The site on this phage protein poses a mixed chemical problem. Leucines, a cysteine and aromatic rings lie among acidic side chains and loops with exposed backbone, so a binder must cover nonpolar surface while accommodating polar groups that would otherwise bond to water. The starting binder is a helical minibinder of 94 residues, which meets the site mainly through its second helix and the beginning of its third.

Target sequence: MAERFRKKPVVIEARQTGVNYDIDCEILAWSGGKLRHPDETEPNELFVIPTLEGQMVVSIGDWVIQGVKGEFYPCKPDIFEQTYEKEN

Starting binder sequence: MAEKPEEIDEEELERLARELARAKTYQERLRALAEIGIYLGVPGGLEAAIKEKLGEVKRKAIRKLIRILEREAEEGRDSEELREIIRALQKVLQ

Here is the predicted structure of the unmutated complex.
């Protein structure tokens, strides 16, 4: 029979894309993201980032999250709002 | 693989400036700005460039970029977005 555990709360860093170009350039550099050839891009794609599960698209308005181990992954804005709260 | 040039290729800078001036969507404009930042060795954007206190080669390239963008604006590609970018580039120069 499996034992039950509760995950410890963690604080992450996250930045939202689409606010302005300088912030987006900083997110691109911070996340190790890259620009794909225009022929390969998806609609609303800003750039792609390396994640533990492979390359993932960051679309306008998505959040880029840096997890506790330093890994990056994208999160849709509605999911982010439901899942995270600002740390005070 | 090539060694980093100590001089800016003016033809490449012209190409990048035209891509920026012709961008019509947020994504196209971000792409053009990011490519310029990577080409100039300031990938964190214009605010990062201000903080880095750029050397003369990069400053000369930014002055040339501004001139090309102003020319594009005068030739019919004037927009508030393009003017904001020109102002931000001027701030990089001080």
């Amino acid at each position: 029979m499996a034992e039950r555990f509760r995950k410890k709360p963690v604080v992450i860093e996250a930045r939202q894309t689409g606010v302005n170009y300088d912030i987006d350039c900083e997110i691109l550099a911070w996340s190790g993201g890259k620009l794909r050839h225009p022929d390969e891009t998806e609609p609303n794609e800003l750039f792609v980032i390396p994640t533990l599960e492979g390359q993932m698209v960051v679309s306008i308005g998505d959040w880029v999250i840096q997890g506790v181990k330093g890994e990056f992954y994208p999160c849709k804005p509605d999911i982010f709002e439901q899942t995270y709260e600002k740390e005070n | 693989m090539a060694e980093k040039p100590e001089e800016i290729d003016e033809e490449e800078l012209e190409r990048l400036a035209r891509e920026l001036a012709r961008a019509k969507t947020y994504q196209e404009r971000l792409r053009a700005l990011a490519e310029i930042g990577i080409y100039l060795g300031v990938p964190g954007g214009l605010e990062a460039a201000i903080k880095e206190k750029l050397g003369e080669v990069k400053r000369k390239a930014i002055r040339k970029l501004i001139r090309i963008l102003e020319r594009e604006a005068e030739e019919g590609r004037d927009s508030e977005e393009l003017r904001e970018i020109i102002r931000a580039l001027q701030k990089v120069l001080q």

All structures and outcomes here are computational predictions, untested by experiment. Each mutant is made from the running best, initially the starting binder, and compared with it.

## Mutant 1: position 30

Mutating the binder's leucine 30 to phenylalanine gives predicted binding that is judged better. From the second helix, the leucine touches the target's Tyr21, Asp24 and Leu46. The ring gives up Tyr21, keeps the others and reaches the target's Cys25, Leu28, Leu35 and Phe47. It probably fills this largely nonpolar patch more completely. Phe30 is carried forward.

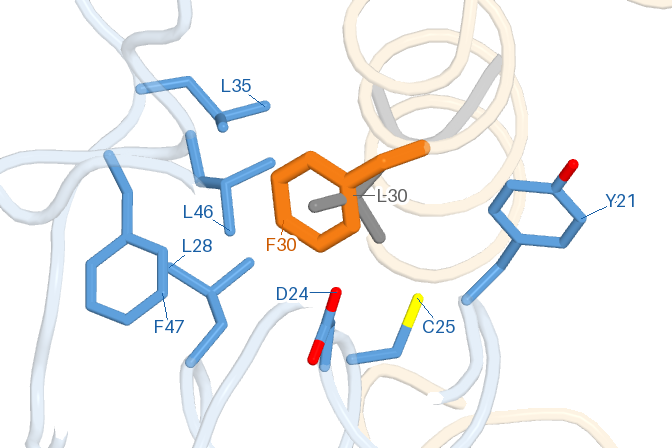
Leucine 30 to phenylalanine, with the old side chain gray, the new one orange and target residues, including Cys25, Leu35 and Phe47, blue. Dashes in these pictures mark polar contacts in a single prediction; the text goes by what most predictions agree on, which may be fewer bonds.

## Mutant 2: positions 26 and 45

With tyrosine 26 to glutamate and glycine 45 to asparagine, the prediction is that the mutant binds worse. The binder's Tyr26 lies against the target's Gly18, Tyr21, Asp24, Leu46 and Ile60, hydrogen bonding to Asp24 and the backbone of Asn20 and Tyr21. Glutamate retains only the bond to the Tyr21 backbone. In a binder loop, Asn45 adds hydrogen bonds to the target's Asp22 and contact with its Cys25 and Glu26. Either mutation could be responsible, and neither is kept.

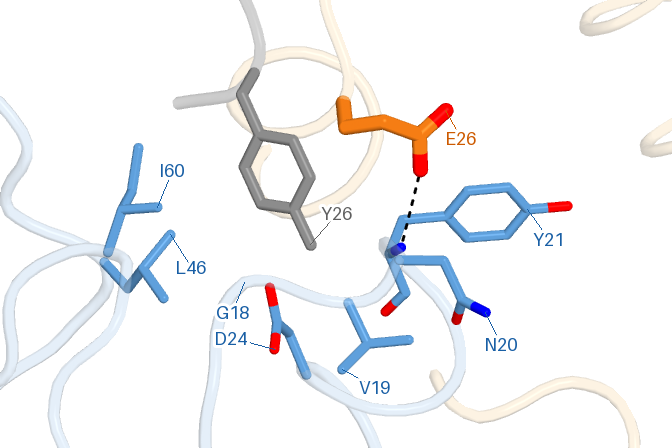
Tyrosine 26 to glutamate, beside the target's Asn20, Tyr21 and Asp24.

## Mutant 3: positions 26 and 31

Pairing tyrosine 26 to glutamate with arginine 31 to alanine yields about as good a predicted binder as the running best. Glutamate again holds only the target's Tyr21 backbone, while alanine loses the arginine's bond to the target's Arg36 backbone and its contact with Pro38. New packing elsewhere, including binder Phe30 against target Tyr21, may compensate, but the contacts do not really explain the tie. The running best is unchanged.

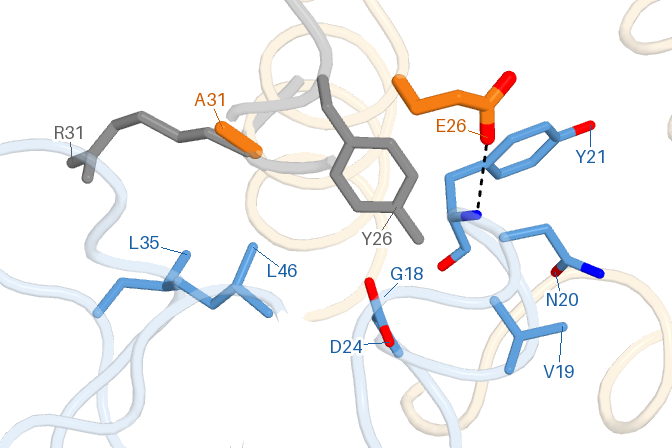
Tyrosine 26 to glutamate and arginine 31 to alanine, with the target's Tyr21, Asp24 and Leu35.

## Mutant 4: position 34

Under alanine 34 to leucine, modelled binding is impaired. The alanine already touches the target's Leu35, and leucine extends to Cys25 as well. However, the binder's Phe30, one helical turn away, loses its own contact with that Leu35. The larger side chain may crowd the ring, so that adding one contact disturbs another. Ala34 stays.

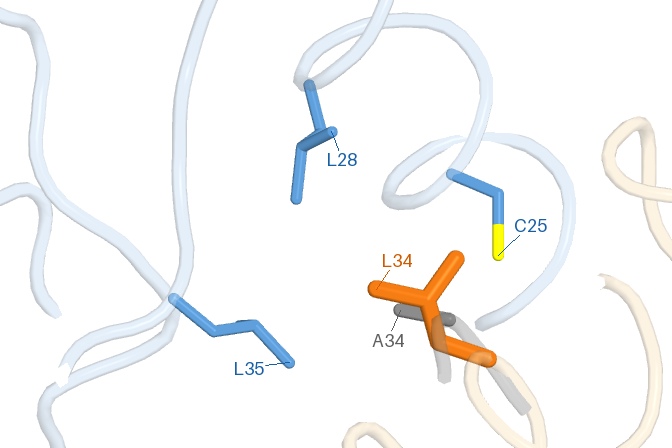
Alanine 34 to leucine, facing the target's Cys25, Leu28 and Leu35.

## Mutant 5: positions 27 and 29

When glutamine 27 to arginine and arginine 29 to phenylalanine are applied, binding is expected to strengthen. Arg27 trades a hydrogen bond to the target's Glu42 backbone for one to Thr41, keeps the bond to the Glu45 backbone and reaches Ile60. Its positive charge may suit this acidic loop. Phe29 still lies against the target's Tyr21, without the arginine's hydrogen bond, and the binder's Tyr26 gains contact with target Val19 and Asn20. The credit cannot be divided, and both mutations are carried forward.

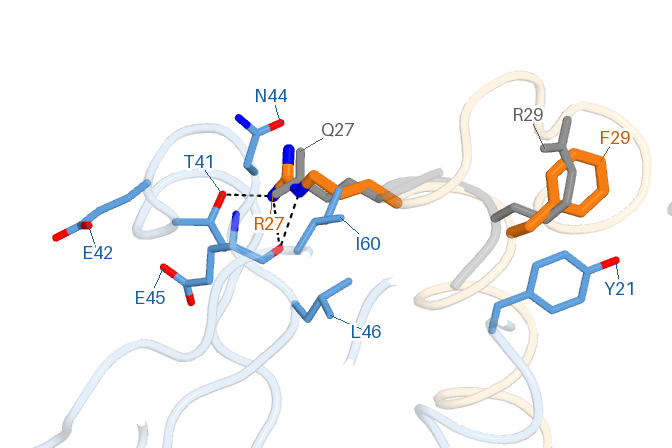
Glutamine 27 to arginine and arginine 29 to phenylalanine, with the target's Tyr21, Thr41 and Glu45.

## Mutant 6: positions 31 and 34

Set against the running best, arginine 31 to lysine with alanine 34 to leucine is computed to bind worse. Lysine preserves the charge but loses the target's Arg36 backbone and Pro38, only grazing Leu35. Leu34 presses on the target's Cys25 and Leu35, which alanine merely brushes. Since Leu34 is unfavorable alone, it is a plausible cause, though lysine may contribute. Both are dropped.

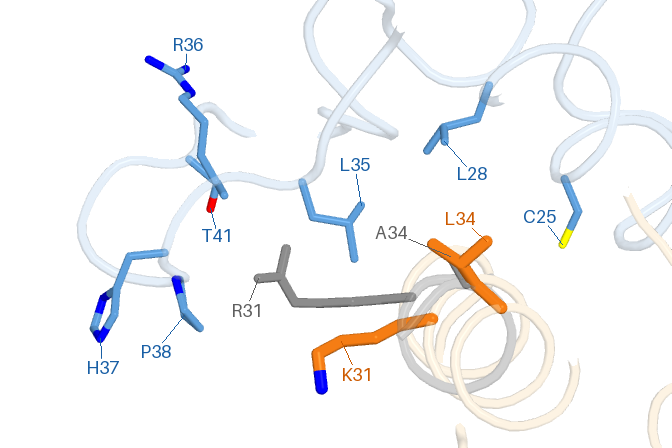
Arginine 31 to lysine and alanine 34 to leucine, near the target's Cys25, Leu35, Arg36 and Pro38.

## Mutant 7: position 26

For tyrosine 26 to leucine, the prediction is far worse binding. In the running best, the tyrosine lies along the target from Gly18 to Tyr21, bonding to that stretch of backbone and to Asp24. The mutant cannot be placed reliably on the target, so its contacts are unknown. Leucine's side chain cannot hydrogen bond, whereas glutamate keeps a bond here, which may explain the milder results with glutamate. Tyr26 stays.

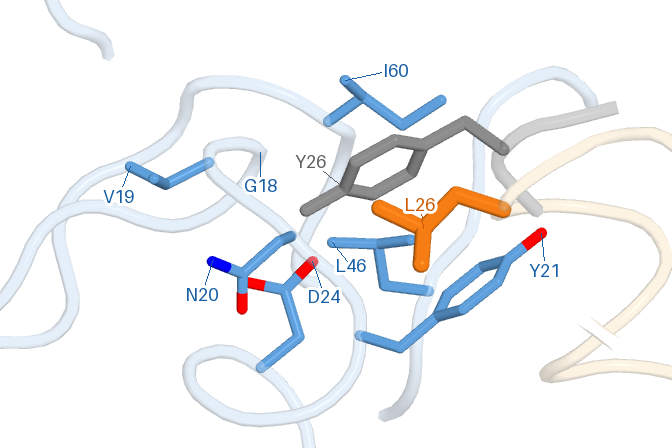
Tyrosine 26 to leucine, with the target's Val19, Asn20, Tyr21 and Asp24.

## Mutant 8: positions 26 and 31

Now made alongside Arg27 and Phe29, tyrosine 26 to glutamate with arginine 31 to alanine is modelled as about as good a binder as the running best. Glutamate keeps just the bond to the target's Tyr21 backbone, and alanine lets go of its Arg36 and Pro38. Binder Phe30 again picks up target Tyr21. Why so much lost contact costs so little remains unclear, and the pair is not adopted.

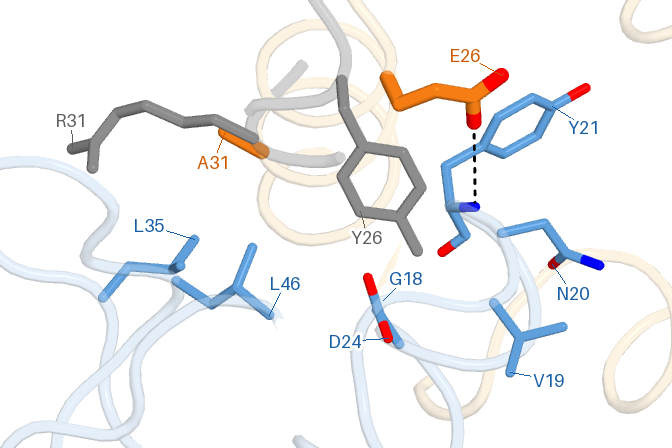
Tyrosine 26 to glutamate and arginine 31 to alanine, beside the target's Asn20, Tyr21 and Leu35.

## Mutant 9: positions 81 and 84

Predicted binding under glutamate 81 to glutamine and glutamate 84 to aspartate is preserved. Both sit in the binder's fifth helix. Before and after, residue 81 only skims the target's Tyr21 and residue 84 makes no lasting contact, so there is probably little to gain or lose. Neither mutation is kept.

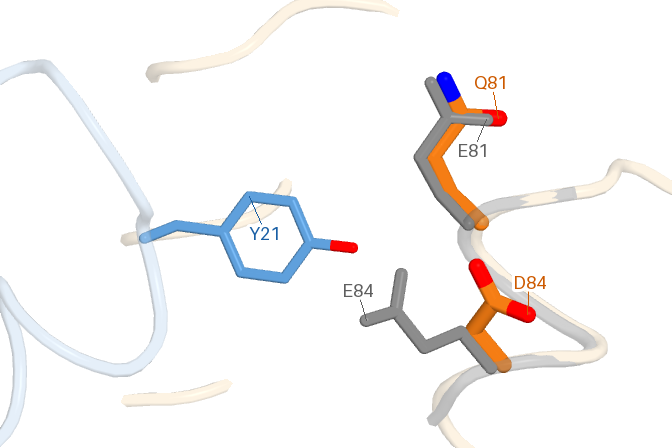
Glutamate 81 to glutamine and glutamate 84 to aspartate, with the target's Tyr21.

## Mutant 10: positions 47 and 50

With glutamate 47 to lysine and isoleucine 50 to glutamine, the hold on the target is predicted to strengthen. Residue 47, in the third helix, bonds to the target's Asp22 through its backbone in both designs, but glutamate also puts a negative charge near that aspartate. Relief of this repulsion is a plausible explanation, although mutant 9 loses the same close approach without benefit. Residue 50 has no stable target contact in either form, yet an indirect effect is possible. Both mutations are carried forward.

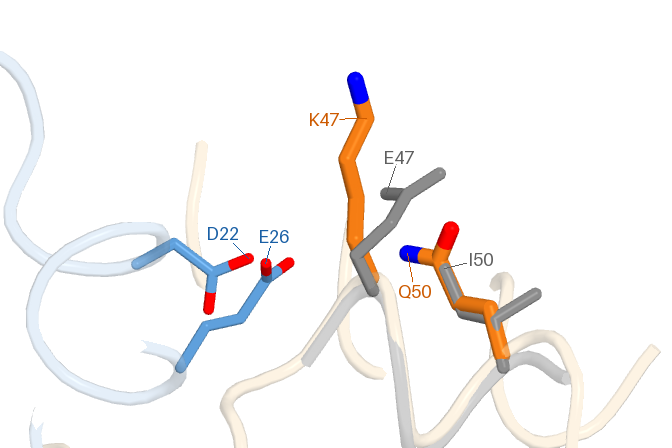
Glutamate 47 to lysine and isoleucine 50 to glutamine, with the target's Asp22 and Glu26.

## Mutant 11: positions 38 and 47

Isoleucine 38 to methionine with lysine 47 to serine is judged far worse in predicted binding. In the running best, Ile38 rests on the target's Leu35 and the Lys47 backbone bonds to its Asp22. No trustworthy arrangement emerges for the mutant, so contacts cannot explain the drop. Flexible methionine might pack less well, or serine might destabilize the third helix. Both are discarded.

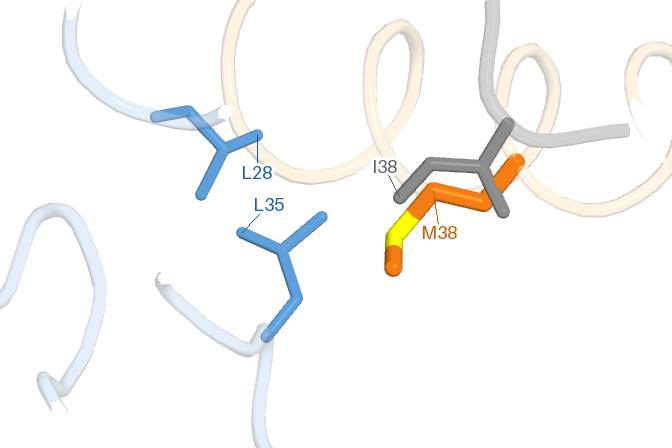
Isoleucine 38 to methionine, with the target's Leu28 and Leu35.

## Mutant 12: position 35

Change the binder's glutamate 35 to leucine, and the mutant is expected to bind worse. The glutamate hardly reaches the target's Leu35, while the new leucine settles against it. But binder Ile38 loses that same partner, and binder Tyr26 loses its hold on target Val19. The new nonpolar contact seems to come at the expense of existing ones. Glu35 stays.

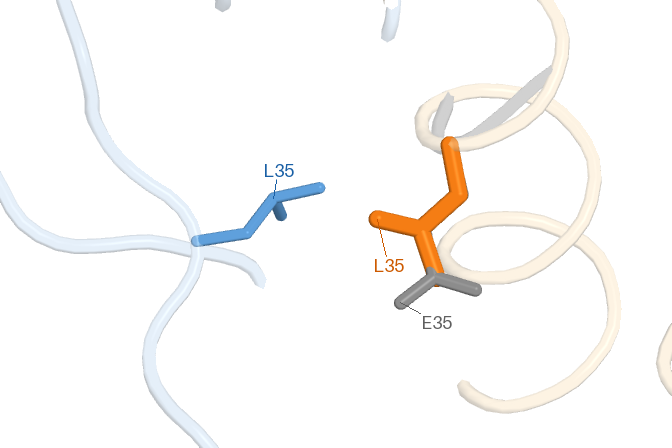
The binder's glutamate 35 to leucine, beside the target's Leu35.

## Mutant 13: positions 27 and 47

Arginine 27 to methionine with lysine 47 to tyrosine makes about as good a computed binder as the running best. Methionine gives up hydrogen bonds to the target's Thr41 and Glu45 backbone but lies along its Asn44, Glu45, Leu46 and Ile60. Tyr47 keeps the backbone bond to target Asp22. Positive charge therefore appears dispensable at both positions, with packing perhaps replacing polar bonds at 27. The running best stands.

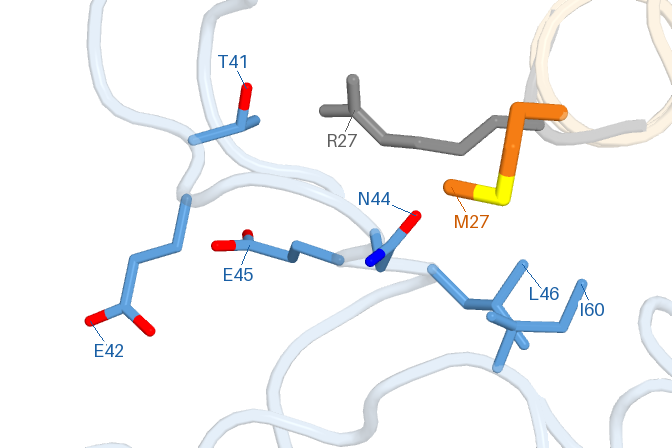
Arginine 27 to methionine, among the target's Asn44, Glu45, Leu46 and Ile60.

## Mutant 14: positions 30 and 31

Under phenylalanine 30 to valine and arginine 31 to tryptophan, predicted binding is impaired. Valine touches the same target residues as the original leucine, abandoning Cys25, Leu35 and Phe47. Tryptophan loses the bond to the target's Arg36 backbone but covers its Leu35, Pro38 and Thr41 and bonds to its Leu46 backbone. An underfilled patch at position 30 would agree with mutant 1, though tryptophan's effect is not isolated. Neither is kept.

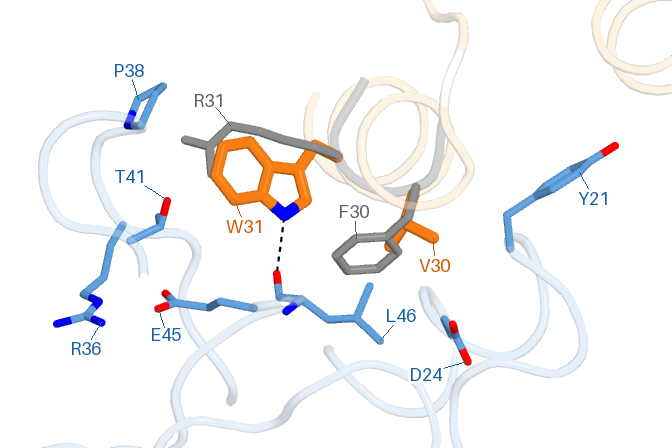
Phenylalanine 30 to valine and arginine 31 to tryptophan, with the target's Asp24, Pro38, Thr41 and Leu46.

## Mutant 15: position 33

When leucine 33 to tryptophan is applied, binding is expected to weaken greatly. The leucine fits against the target's Asp22 and Cys25. Tryptophan instead leans on Tyr21 and hydrogen bonds to Asp22, while the binder's Tyr26 and Ile38, toward opposite ends of the second helix, both lose contacts. The bulky ring probably shifts how that helix sits. Leu33 stays.

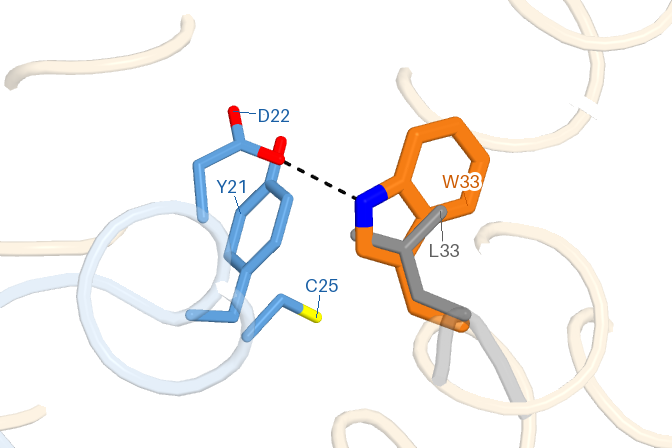
Leucine 33 to tryptophan, beside the target's Tyr21, Asp22 and Cys25.

## Mutant 16: position 33

Compared with the running best, leucine 33 to proline is judged a far worse predicted binder. Proline touches the target's Tyr21 in place of Asp22 and Cys25. Hydrogen bonds from binder Tyr26 to target Val19 and from binder Lys47 to target Asp22 also disappear. Lacking a backbone amide hydrogen, proline probably distorts the helix that carries most of the interface. It is not kept.

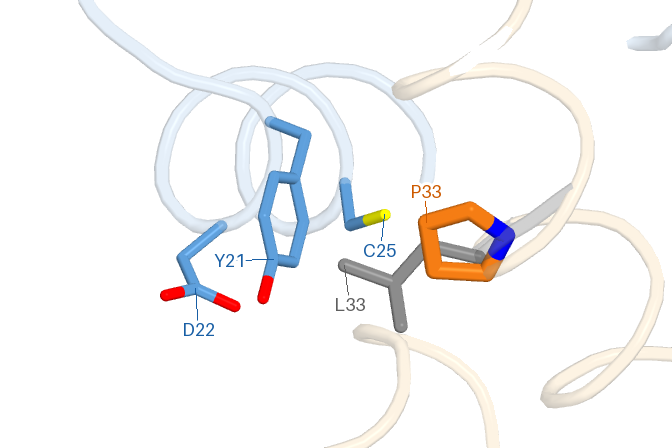
Leucine 33 to proline, with the target's Tyr21, Asp22 and Cys25.

## Mutant 17: positions 27 and 35

For arginine 27 to valine with glutamate 35 to arginine, the computed result is worse binding. Valine retains only contact with the target's Asn44, offering neither arginine's hydrogen bonds nor methionine's reach. The new Arg35 meets the target's Leu35 and Arg36 backbone, while binder Phe30 loses that leucine. Either a short side chain at 27 or crowding from 35 could be the cause. Both are dropped.

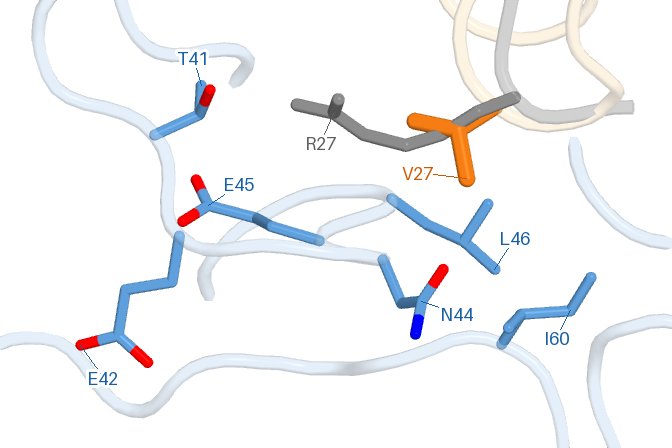
Arginine 27 to valine, near the target's Thr41, Asn44 and Glu45.

## Mutant 18: positions 11 and 81

Glutamate 11 to alanine with glutamate 81 to aspartate is predicted to bind about as well as the running best. Residue 11, in the first helix, has no persistent target contact either way. Asp81 touches and hydrogen bonds to the target's Tyr21, which glutamate only skims. Such a peripheral bond may do little more than replace one to water. Neither mutation is adopted.

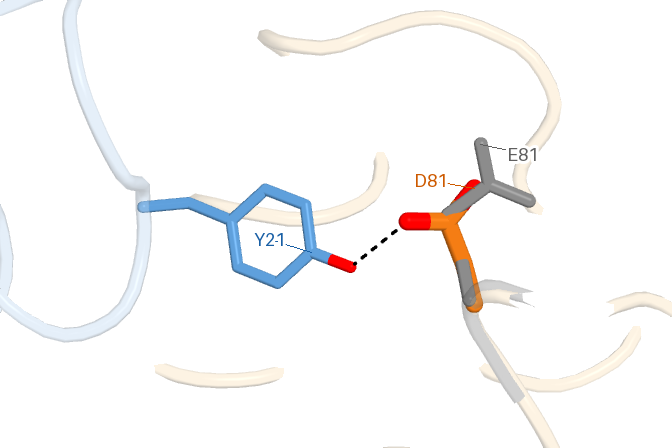
Glutamate 81 to aspartate, beside the target's Tyr21.

## What this target wants

The best design overall is mutant 10, which has a confidently modelled interface and is predicted to bind far better than the start. It carries leucine 30 to phenylalanine, glutamine 27 to arginine, arginine 29 to phenylalanine, glutamate 47 to lysine and isoleucine 50 to glutamine.

Final binder sequence: MAEKPEEIDEEELERLARELARAKTYREFFRALAEIGIYLGVPGGLKAAQKEKLGEVKRKAIRKLIRILEREAEEGRDSEELREIIRALQKVLQ

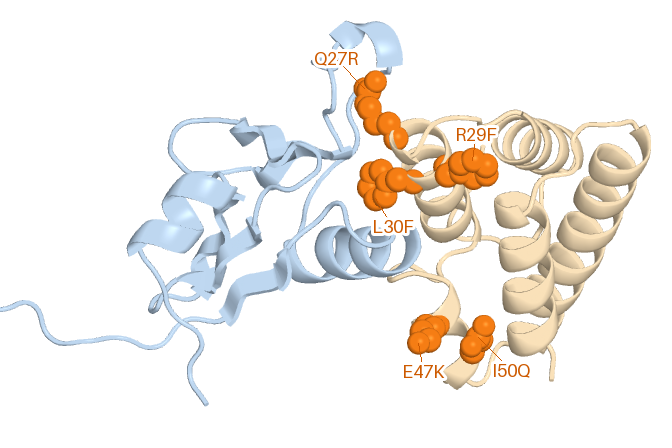
The whole final complex, with the target pale blue, the binder pale orange and side chains that differ from the start as orange spheres.

The predictions favor an intact second helix that presents phenylalanine at 30 to the target's nonpolar patch, leucine at 33 to its Asp22 and Cys25, and a small residue at 34. Position 26 appears to need a side chain that can hydrogen bond to the backbone around target Tyr21: tyrosine serves, and glutamate is tolerated when paired with alanine at 31. A long side chain at 27, arginine or methionine, suits the target's loop around Asn44. The binder's Phe29 and Ile38 cover target Tyr21 and Leu35 respectively, though neither is tested alone. In the third helix, the favored designs offer the backbone of binder residues 46 and 47 to target Asp22, with no negative charge at 47.

The predictions disfavor leucine at 26, tryptophan or proline at 33, and probably a smaller side chain at 30. They also disfavor leucine at binder positions 34 and 35, where added contact comes with the loss of packing already in place.